User: The target is a DUF159 family protein from Brevundimonas sp. Where does this 64-residue minibinder sit on it?

Target: MLRNGGDALRGWADARCLIPADGFYEFTDAEPGQKRKTKWRFTMTGKDWFWIAGIVKDGAWAMLTTEPGSDIAPYHDRQIVVLDQARGVGWLDLRRPQRELLVSSPAGRFNVEKAFP

Starting design: MKKEKVYILDEKGNILEFEIDEDQKIQVAIPLDDLEDKIEEYEGLEIRFLKNLKKIEEFLKKYR

Modelled complex:
């Protein structure tokens, strides 16, 4: 069974993978009067799910990150690599350089809404 | 401790499954160059993993 992270992933990944998701959350500093951080829900505009680019090595997996696009930059200094459903096929094609696909999402790719408070 | 089932699609077209603890901090890979990735925690990330296997299977029929 695969596990998230760990020292097994050090070095160049042996294999690529896609992790299907329908949303993710980022957190910012708590609002005045709140103890918990502010929670923000991200979903892909116009799509009900998407791929996250990942790697697998020696029984371990991880999602890849890149510089944040404008939708995410106000919330975090990295973003996961999100691919729409059709473009995920390119990530699994080992003939394509990873750098072409490990790019920030364009402005407007995500709907963002406050989930807490 | 509750565990969440996660599906992934590997490069050979297999749907693999694994478990993650609900409260596990997510570790991610930061590409340093073409030779190596750095593994670290992504602070403040939660993923809504897709649990509807039929959607993944429908995708595979369409794009295979």
């Amino acid at each position: 069974m695969l596990r998230n992270g760990g020292d097994a992933l050090r070095g160049w990944a042996d294999a690529r993978c896609l992790i299907p998701a329908d949303g993710f959350y980022e957190f910012t500093d708590a609002e005045p009067g709140q103890k918990r951080k502010t929670k923000w829900r991200f979903t892909m505009t116009g799509k009900d799910w998407f791929w996250i680019a990942g790697i697998v090595k020696d029984g371990a997996w991880a999602m890849l990150t890149t510089e944040p696009g404008s939708d995410i930059a106000p919330y975090h200094d990295r973003q996961i690599v999100v691919l729409d459903q059709a473009r995920g096929v390119g990530w699994l094609d080992l003939r394509r350089p990873q750098r072409e696909l490990l790019v920030s999402s364009p402005a407007g790719r995500f709907n963002v809404e406050k989930a807490f408070p | 401790m509750k565990k969440e089932k996660v599906y992934i699609l590997d490069e050979k077209g297999n749907i693999l499954e694994f478990e993650i603890d609900e409260d596990q901090k997510i570790q991610v890979a930061i590409p340093l160059d073409d030779l190596e990735d750095k593994i670290e925690e992504y602070e403040g990330l939660e993923i809504r993993f897709l649990k509807n296997l039929k959607k993944i299977e429908e995708f595979l029929k369409k794009y295979r």

Advisor: It pairs its strands with target segments around Leu18, Asp22 to Tyr25, and Met63 to Thr65, and rests a helix against target Trp49 and Trp51. All structures and effects here are computed, not measured. Each candidate is built on and compared with the template, the best design so far.

User: What does L35H/L50K do?

Advisor: Binder Leu35 grazes target Trp12, while Leu50 lies against target Pro20, Ala21 and Trp49. The pair is predicted to be neutral, so the template stays. His35 settles against Trp12, and Lys50 keeps leucine's contacts and adds a salt bridge to target Asp22. Binder Arg48 loses its own bridge there, so the changes may cancel.

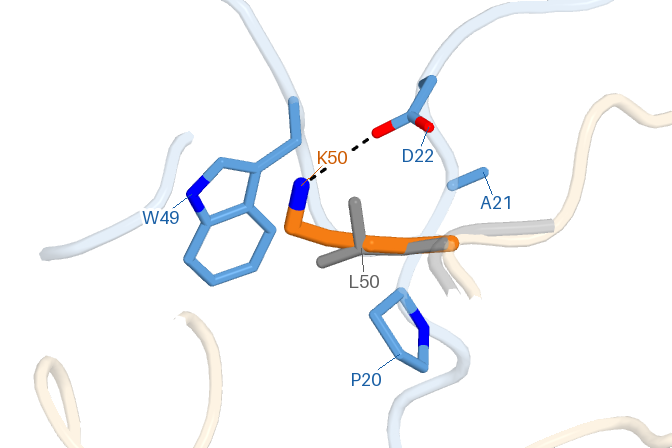
L50K, with the old side chain gray, the new one orange, and target Pro20, Ala21, Asp22 and Trp49 blue. Dashes in these pictures mark polar contacts in a single prediction; the discussion ignores those that don't recur across predictions.

User: And Y42H/L50W?

Advisor: Besides replacing Leu50, this changes binder Tyr42, which hydrogen-bonds to target Glu26 and the Arg78 backbone and touches Thr65 and His76. Predicted binding is about the same. His42 bonds to Glu26 and His76 but leaves Thr65 and Arg78, while Trp50 additionally reaches target Asp22 and Asp48, perhaps compensating.

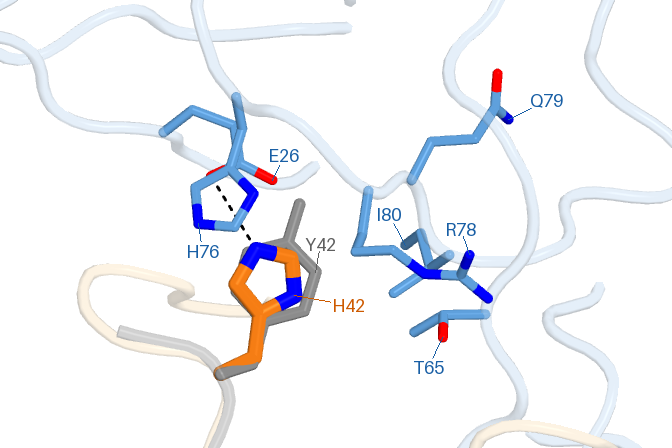
Y42H among target Glu26, Thr65, His76 and Arg78.

User: What about D34M/F49W?

Advisor: Binder Asp34 skims target Trp12 and Arg99, and Phe49 rests on target Ile19 and Trp61. These mutations are predicted to be neutral. Met34 finds no steady partner, and Trp49 adds target Met63, suggesting room for a larger ring.

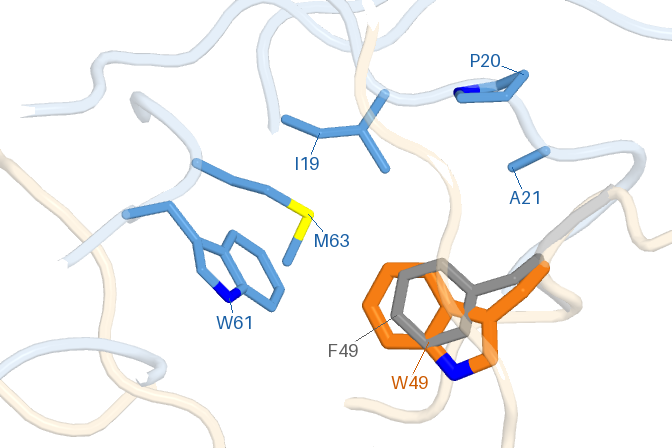
F49W beside target Ile19, Trp61 and Met63.

User: How does L9M/I39L fare?

Advisor: Binder Leu9 contacts target Leu18, Trp51 and Leu92, and binder Ile39 meets the target's own Leu9. Little change is predicted. Met9 keeps the backbone bond to Leu18 but loses Leu92, and Leu39 makes no lasting contact. New packing elsewhere on target Trp12 may offset this.

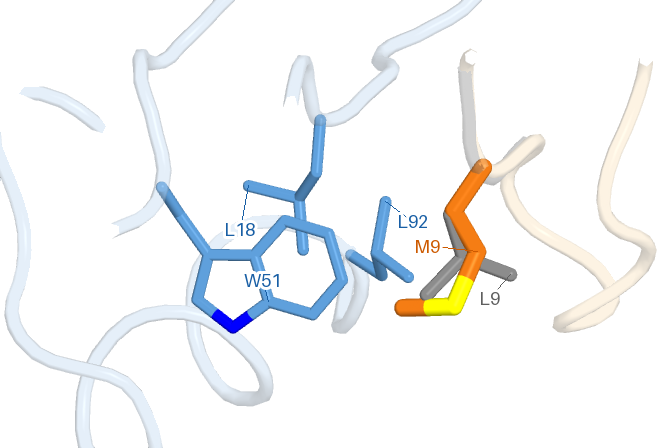
L9M with target Leu18, Trp51 and Leu92.

User: And D10E/L32F?

Advisor: Binder Asp10 only brushes target Arg16, Cys17 and Leu92, as binder Leu32 does target Arg99. This candidate is predicted to bind far worse. It adopts a different pose, with Glu10 grazing target Trp61 and Phe32 lacking a steady partner. The original contacts do not explain why.

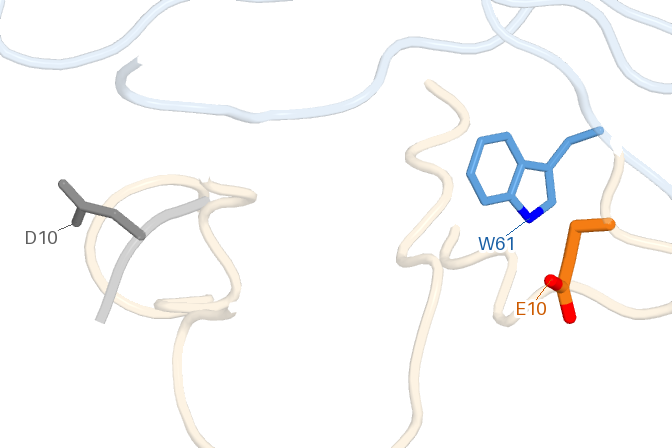
D10E near target Trp61, with the old binder laid onto the new pose.

User: What happens with I26H/L35F?

Advisor: Binder Ile26 lightly touches target Asn4 and Met63, and Leu35 skims target Trp12. The prediction is neutral. His26 leans on Met63, while Phe35 holds no steady contact, so both positions seem fairly tolerant.

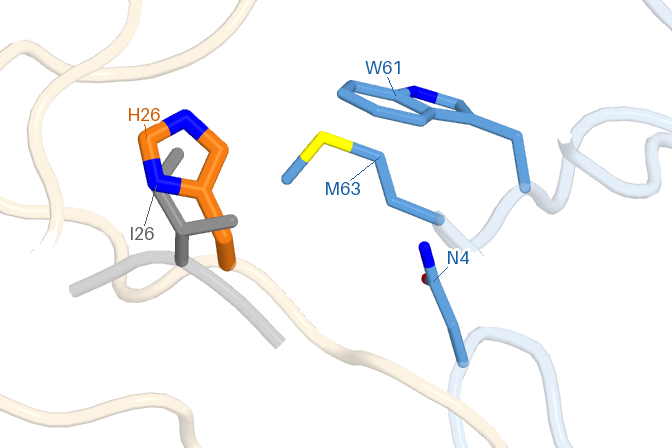
I26H near target Asn4, Trp61 and Met63.

User: And E19K/I47N?

Advisor: Binder Glu19 hardly reaches target Met1 and Leu2, whereas Ile47 nestles against target Ile52 and Met63. The pair is predicted to be strongly deleterious, and the binder cannot be placed reliably. Putting a polar amide on that hydrophobic patch is a plausible cause, though the charge reversal may contribute.

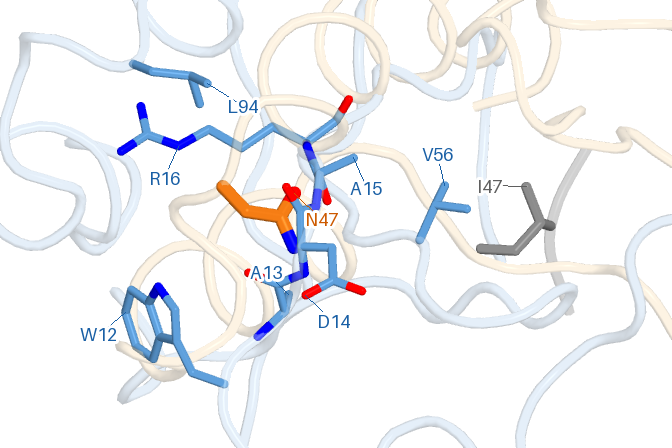
I47N, with the variant laid onto the template's pose and target Trp12, Arg16, Val56 and Leu94 drawn.

User: What does E11Y/R48I do?

Advisor: Binder Glu11 touches target Ala15 and bonds to the Arg16 backbone. Binder Arg48 lies along target Asp22, Gly23 and Tyr25, salt-bridging Asp22 but sitting near the positive Arg41. This candidate is predicted to bind better and becomes the template. Tyr11 meets target Ala13 and Asp14, and Ile48 retains the packing and backbone bonds. A strand-favoring residue that avoids repelling Arg41 may be worth the lost bridge, but neither mutation is tested alone.

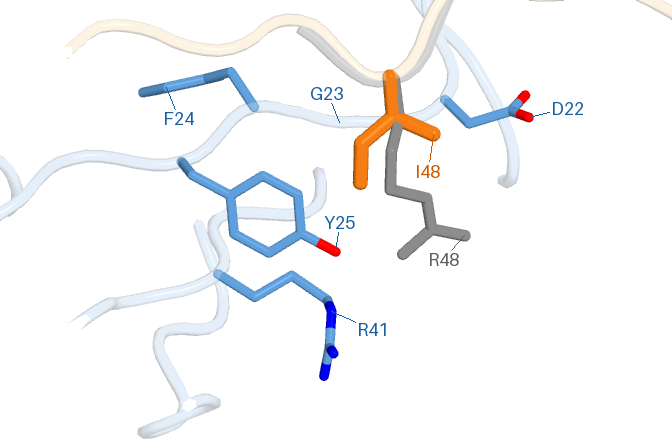
R48I beside target Asp22, Gly23, Tyr25 and Arg41.

User: How about I20L/E46D?

Advisor: Binder Ile20 grazes target Trp61, and Glu46 lies on target Tyr25 and Phe27 while salt-bridging Lys39. The change is predicted to be deleterious. Leu20 remains marginal, but Asp46 loses Phe27 and Lys39, probably because it is too short.

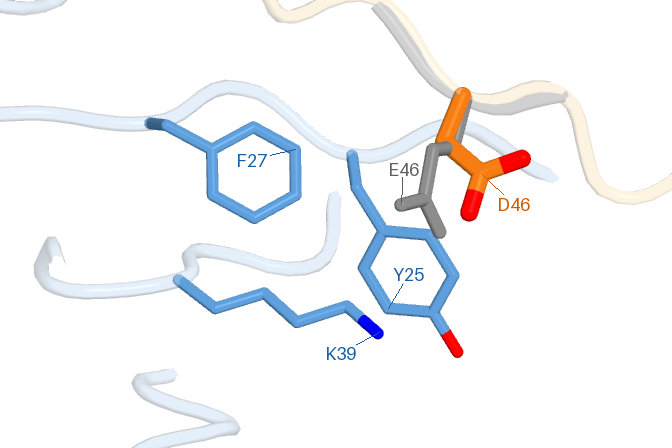
E46D with target Tyr25, Phe27 and Lys39.

User: And Q27L/I48H?

Advisor: Binder Gln27 touches target Met1 and Ala62 and bonds to the Leu2 and Met63 backbones. Binder Ile48 covers target Asp22, Gly23 and Tyr25. Worse binding is predicted. Leu27 cannot keep the hydrogen bond to Leu2, and His48 gains one to Asp22 but leaves Tyr25. Either loss could matter.

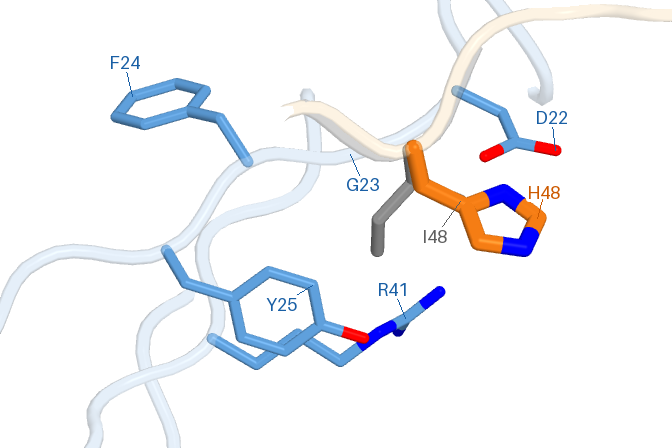
I48H beside target Asp22, Gly23 and Tyr25.

User: What about I8V/Y11E?

Advisor: Binder Ile8 sits against target Cys17, Ile19 and Trp61, and Tyr11 against target Ala13 and Asp14. This candidate is predicted to bind worse. Glu11 recovers its original contacts, while Val8 keeps only Cys17. Thinner hydrophobic packing may be responsible, as may removing the tyrosine.

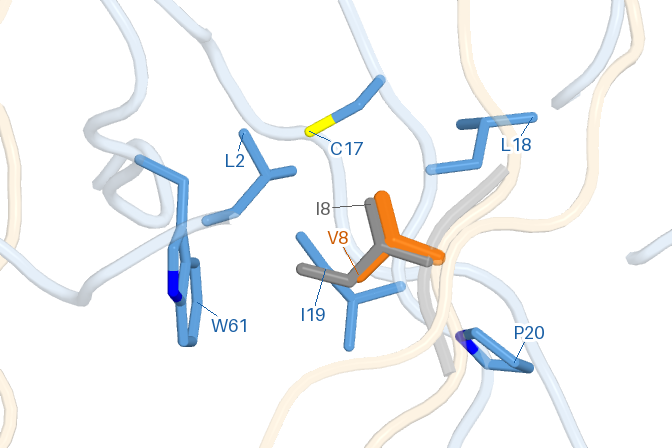
I8V near target Cys17, Ile19 and Trp61.

User: How does V28F/K55L fare?

Advisor: Binder Val28 fits against target Met63 and Thr65, and Lys55 forms a salt bridge with target Asp48. Together the mutations are predicted to be deleterious. Phe28 loses valine's packing, backbone pairing with Met63 shifts, and Leu55 gives up the bridge. The ring may be too bulky, though the lost charge is another explanation.

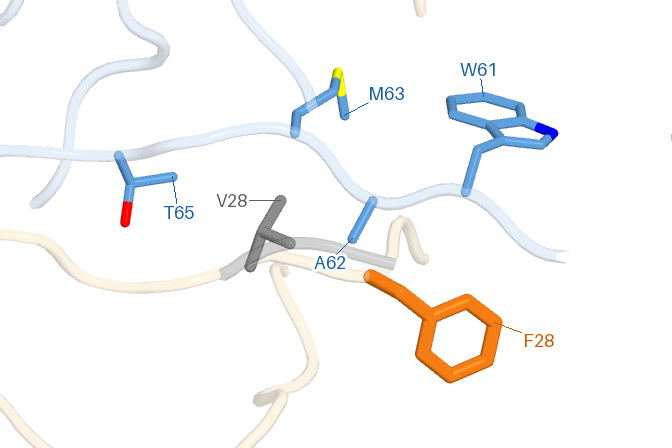
V28F with target Trp61, Ala62, Met63 and Thr65.

User: And E46I/I48N?

Advisor: Binder Glu46 pairs with target Lys39, and both it and Ile48 touch target Tyr25. The candidate is predicted to bind worse. Backbone bonds survive, but Ile46 lacks the salt bridge and Asn48 packs only against target Gly23. Strand pairing alone seems unable to replace those side-chain contacts.

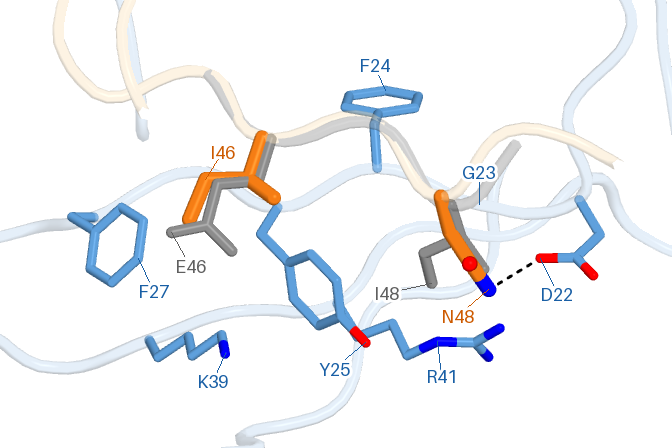
E46I and I48N along target Asp22, Gly23, Tyr25, Phe27 and Lys39.

User: What happens with F49Y/L50A?

Advisor: Binder Phe49 contacts target Ile19, Trp61 and Met63, and Leu50 covers target Pro20, Ala21 and Trp49. The predicted effect is deleterious. Tyr49 keeps the same partners, while Ala50 loses Ala21 and Trp49. Since lysine and tryptophan were tolerated earlier, position 50 may need bulk, although the added hydroxyl at 49 could also cost something.

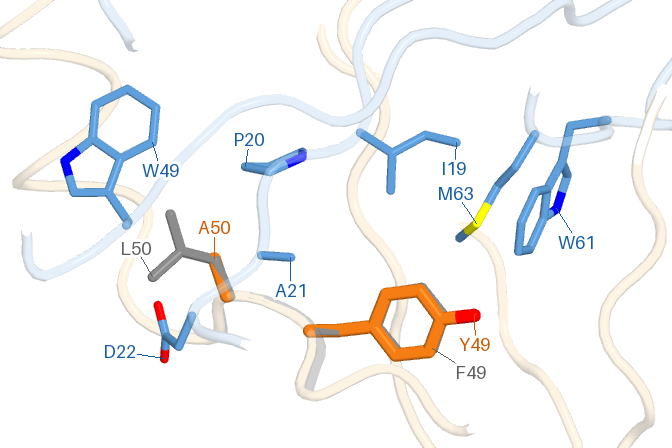
F49Y and L50A among target Ile19, Pro20, Ala21, Trp49 and Trp61.

User: And P31Y/E36I?

Advisor: In the template, binder Pro31 touches target Arg10, and binder Glu36 makes a backbone hydrogen bond with that arginine. The pair is predicted to be beneficial and enters the template. Tyr31 bonds through its backbone to target Thr65 and Arg78 and lies against Gln98 and Leu102. Ile36 packs among target Leu9, Leu64, Gln98 and Leu102, and binder Asp34 now bonds to Gln98. Replacing proline frees a backbone NH for strand pairing, and isoleucine suits a leucine-rich patch, so both may help.

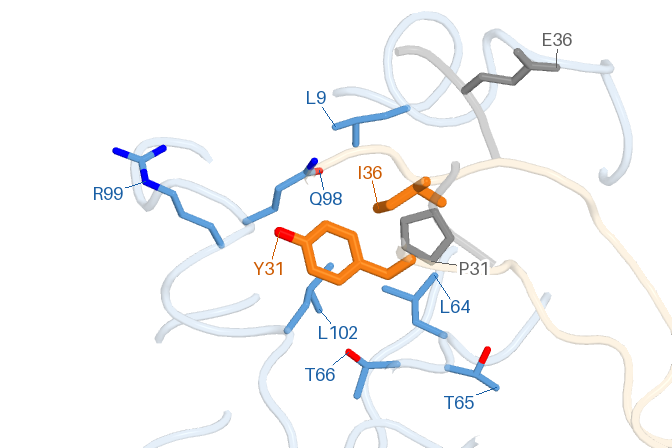
P31Y and E36I with target Leu9, Leu64, Thr65, Gln98 and Leu102.

User: What does L16F/V28Y do?

Advisor: Binder Leu16 rests on target Val56, and Val28 on target Met63 and Thr65. Binding is predicted to be much worse. Phe16 loses its contact. Tyr28 keeps its partners, but binder Tyr31 and Asp34 lose their bonds to target Arg78 and Gln98, respectively. A ring at 28 may again disturb its neighbors, though Phe16 could share the blame.

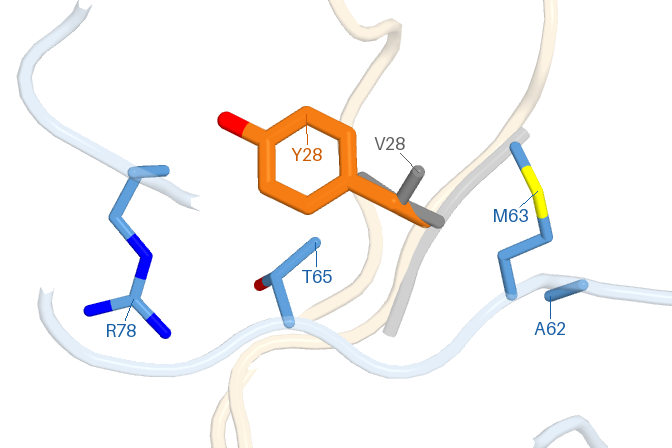
V28Y near target Met63, Thr65 and Arg78.

User: How about I26W/D34E?

Advisor: Binder Ile26 now contacts target Met63, and Asp34 holds target Gln98 through backbone and side chain. This candidate is predicted to bind worse. Trp26 adds target Trp61, but binder Phe49 loses Met63, and Glu34 drops the Gln98 bonds. Position 34 tolerated methionine before those bonds existed, so aspartate's length may matter only in this template.

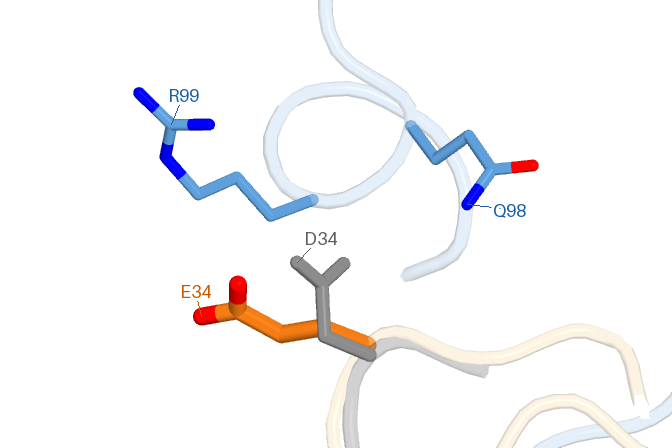
D34E beside target Gln98 and Arg99.

User: And G44M/I48Q?

Advisor: Binder Gly44 skims target Tyr25, Glu26 and Phe27, and Ile48 pairs with target Asp22 and Gly23 while touching Tyr25. The mutations are predicted to be severely deleterious, leaving no dependable pose or contacts. The loop may need glycine's flexibility, or glutamine may support the strand less well than isoleucine.

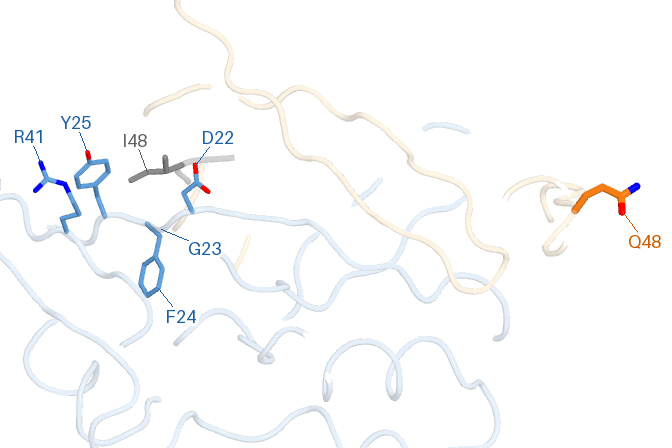
I48Q, with the variant laid onto the template's pose, near target Asp22, Gly23, Tyr25 and Arg41.

User: Which design is best overall?

Advisor: The one carrying E11Y/P31Y/E36I/R48I, which is predicted to bind far better than the start and has a confidently modelled interface.

Its sequence: MKKEKVYILDYKGNILEFEIDEDQKIQVAIYLDDLIDKIEEYEGLEIIFLKNLKKIEEFLKKYR

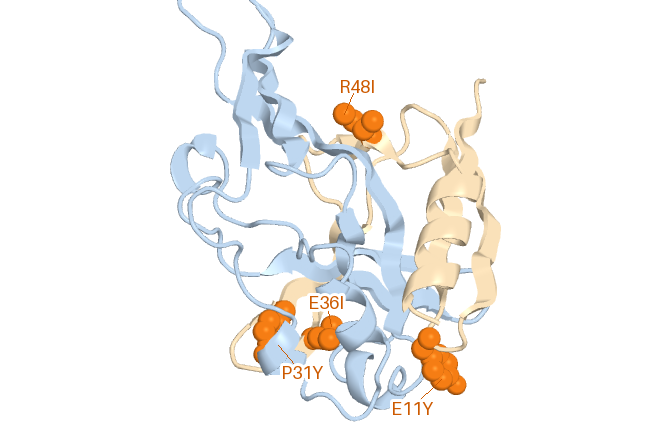
The final complex, with the target pale blue, the binder pale orange and the mutated side chains as orange spheres.

User: What does this target want from a binder?

Advisor: The predictions favor backbone pairing supported by hydrophobic side chains. Binder Ile8 and Leu9 follow target Cys17 to Ile19, binder positions 27 to 31 pair with target Met63 and Thr65, and binder positions 46 to 50 run along target Pro20 to Tyr25. Binder Phe59 covers target Trp49 and Trp51.

On the binder, they favor a long acid at 46 for target Lys39, isoleucines at 8, 47 and 48, an aromatic at 49, bulk at 50 and a compact valine at 28. Tyrosines at 11 and 31, Asp34 facing target Gln98, and Ile36 on the leucine patch complete the preferred interface.

They disfavor rings at 28, polar replacements at 47 or 48, shorter side chains at 8, 46 or 50, and possibly losing Gly44. Because mutations come in pairs, each single-position preference remains an inference.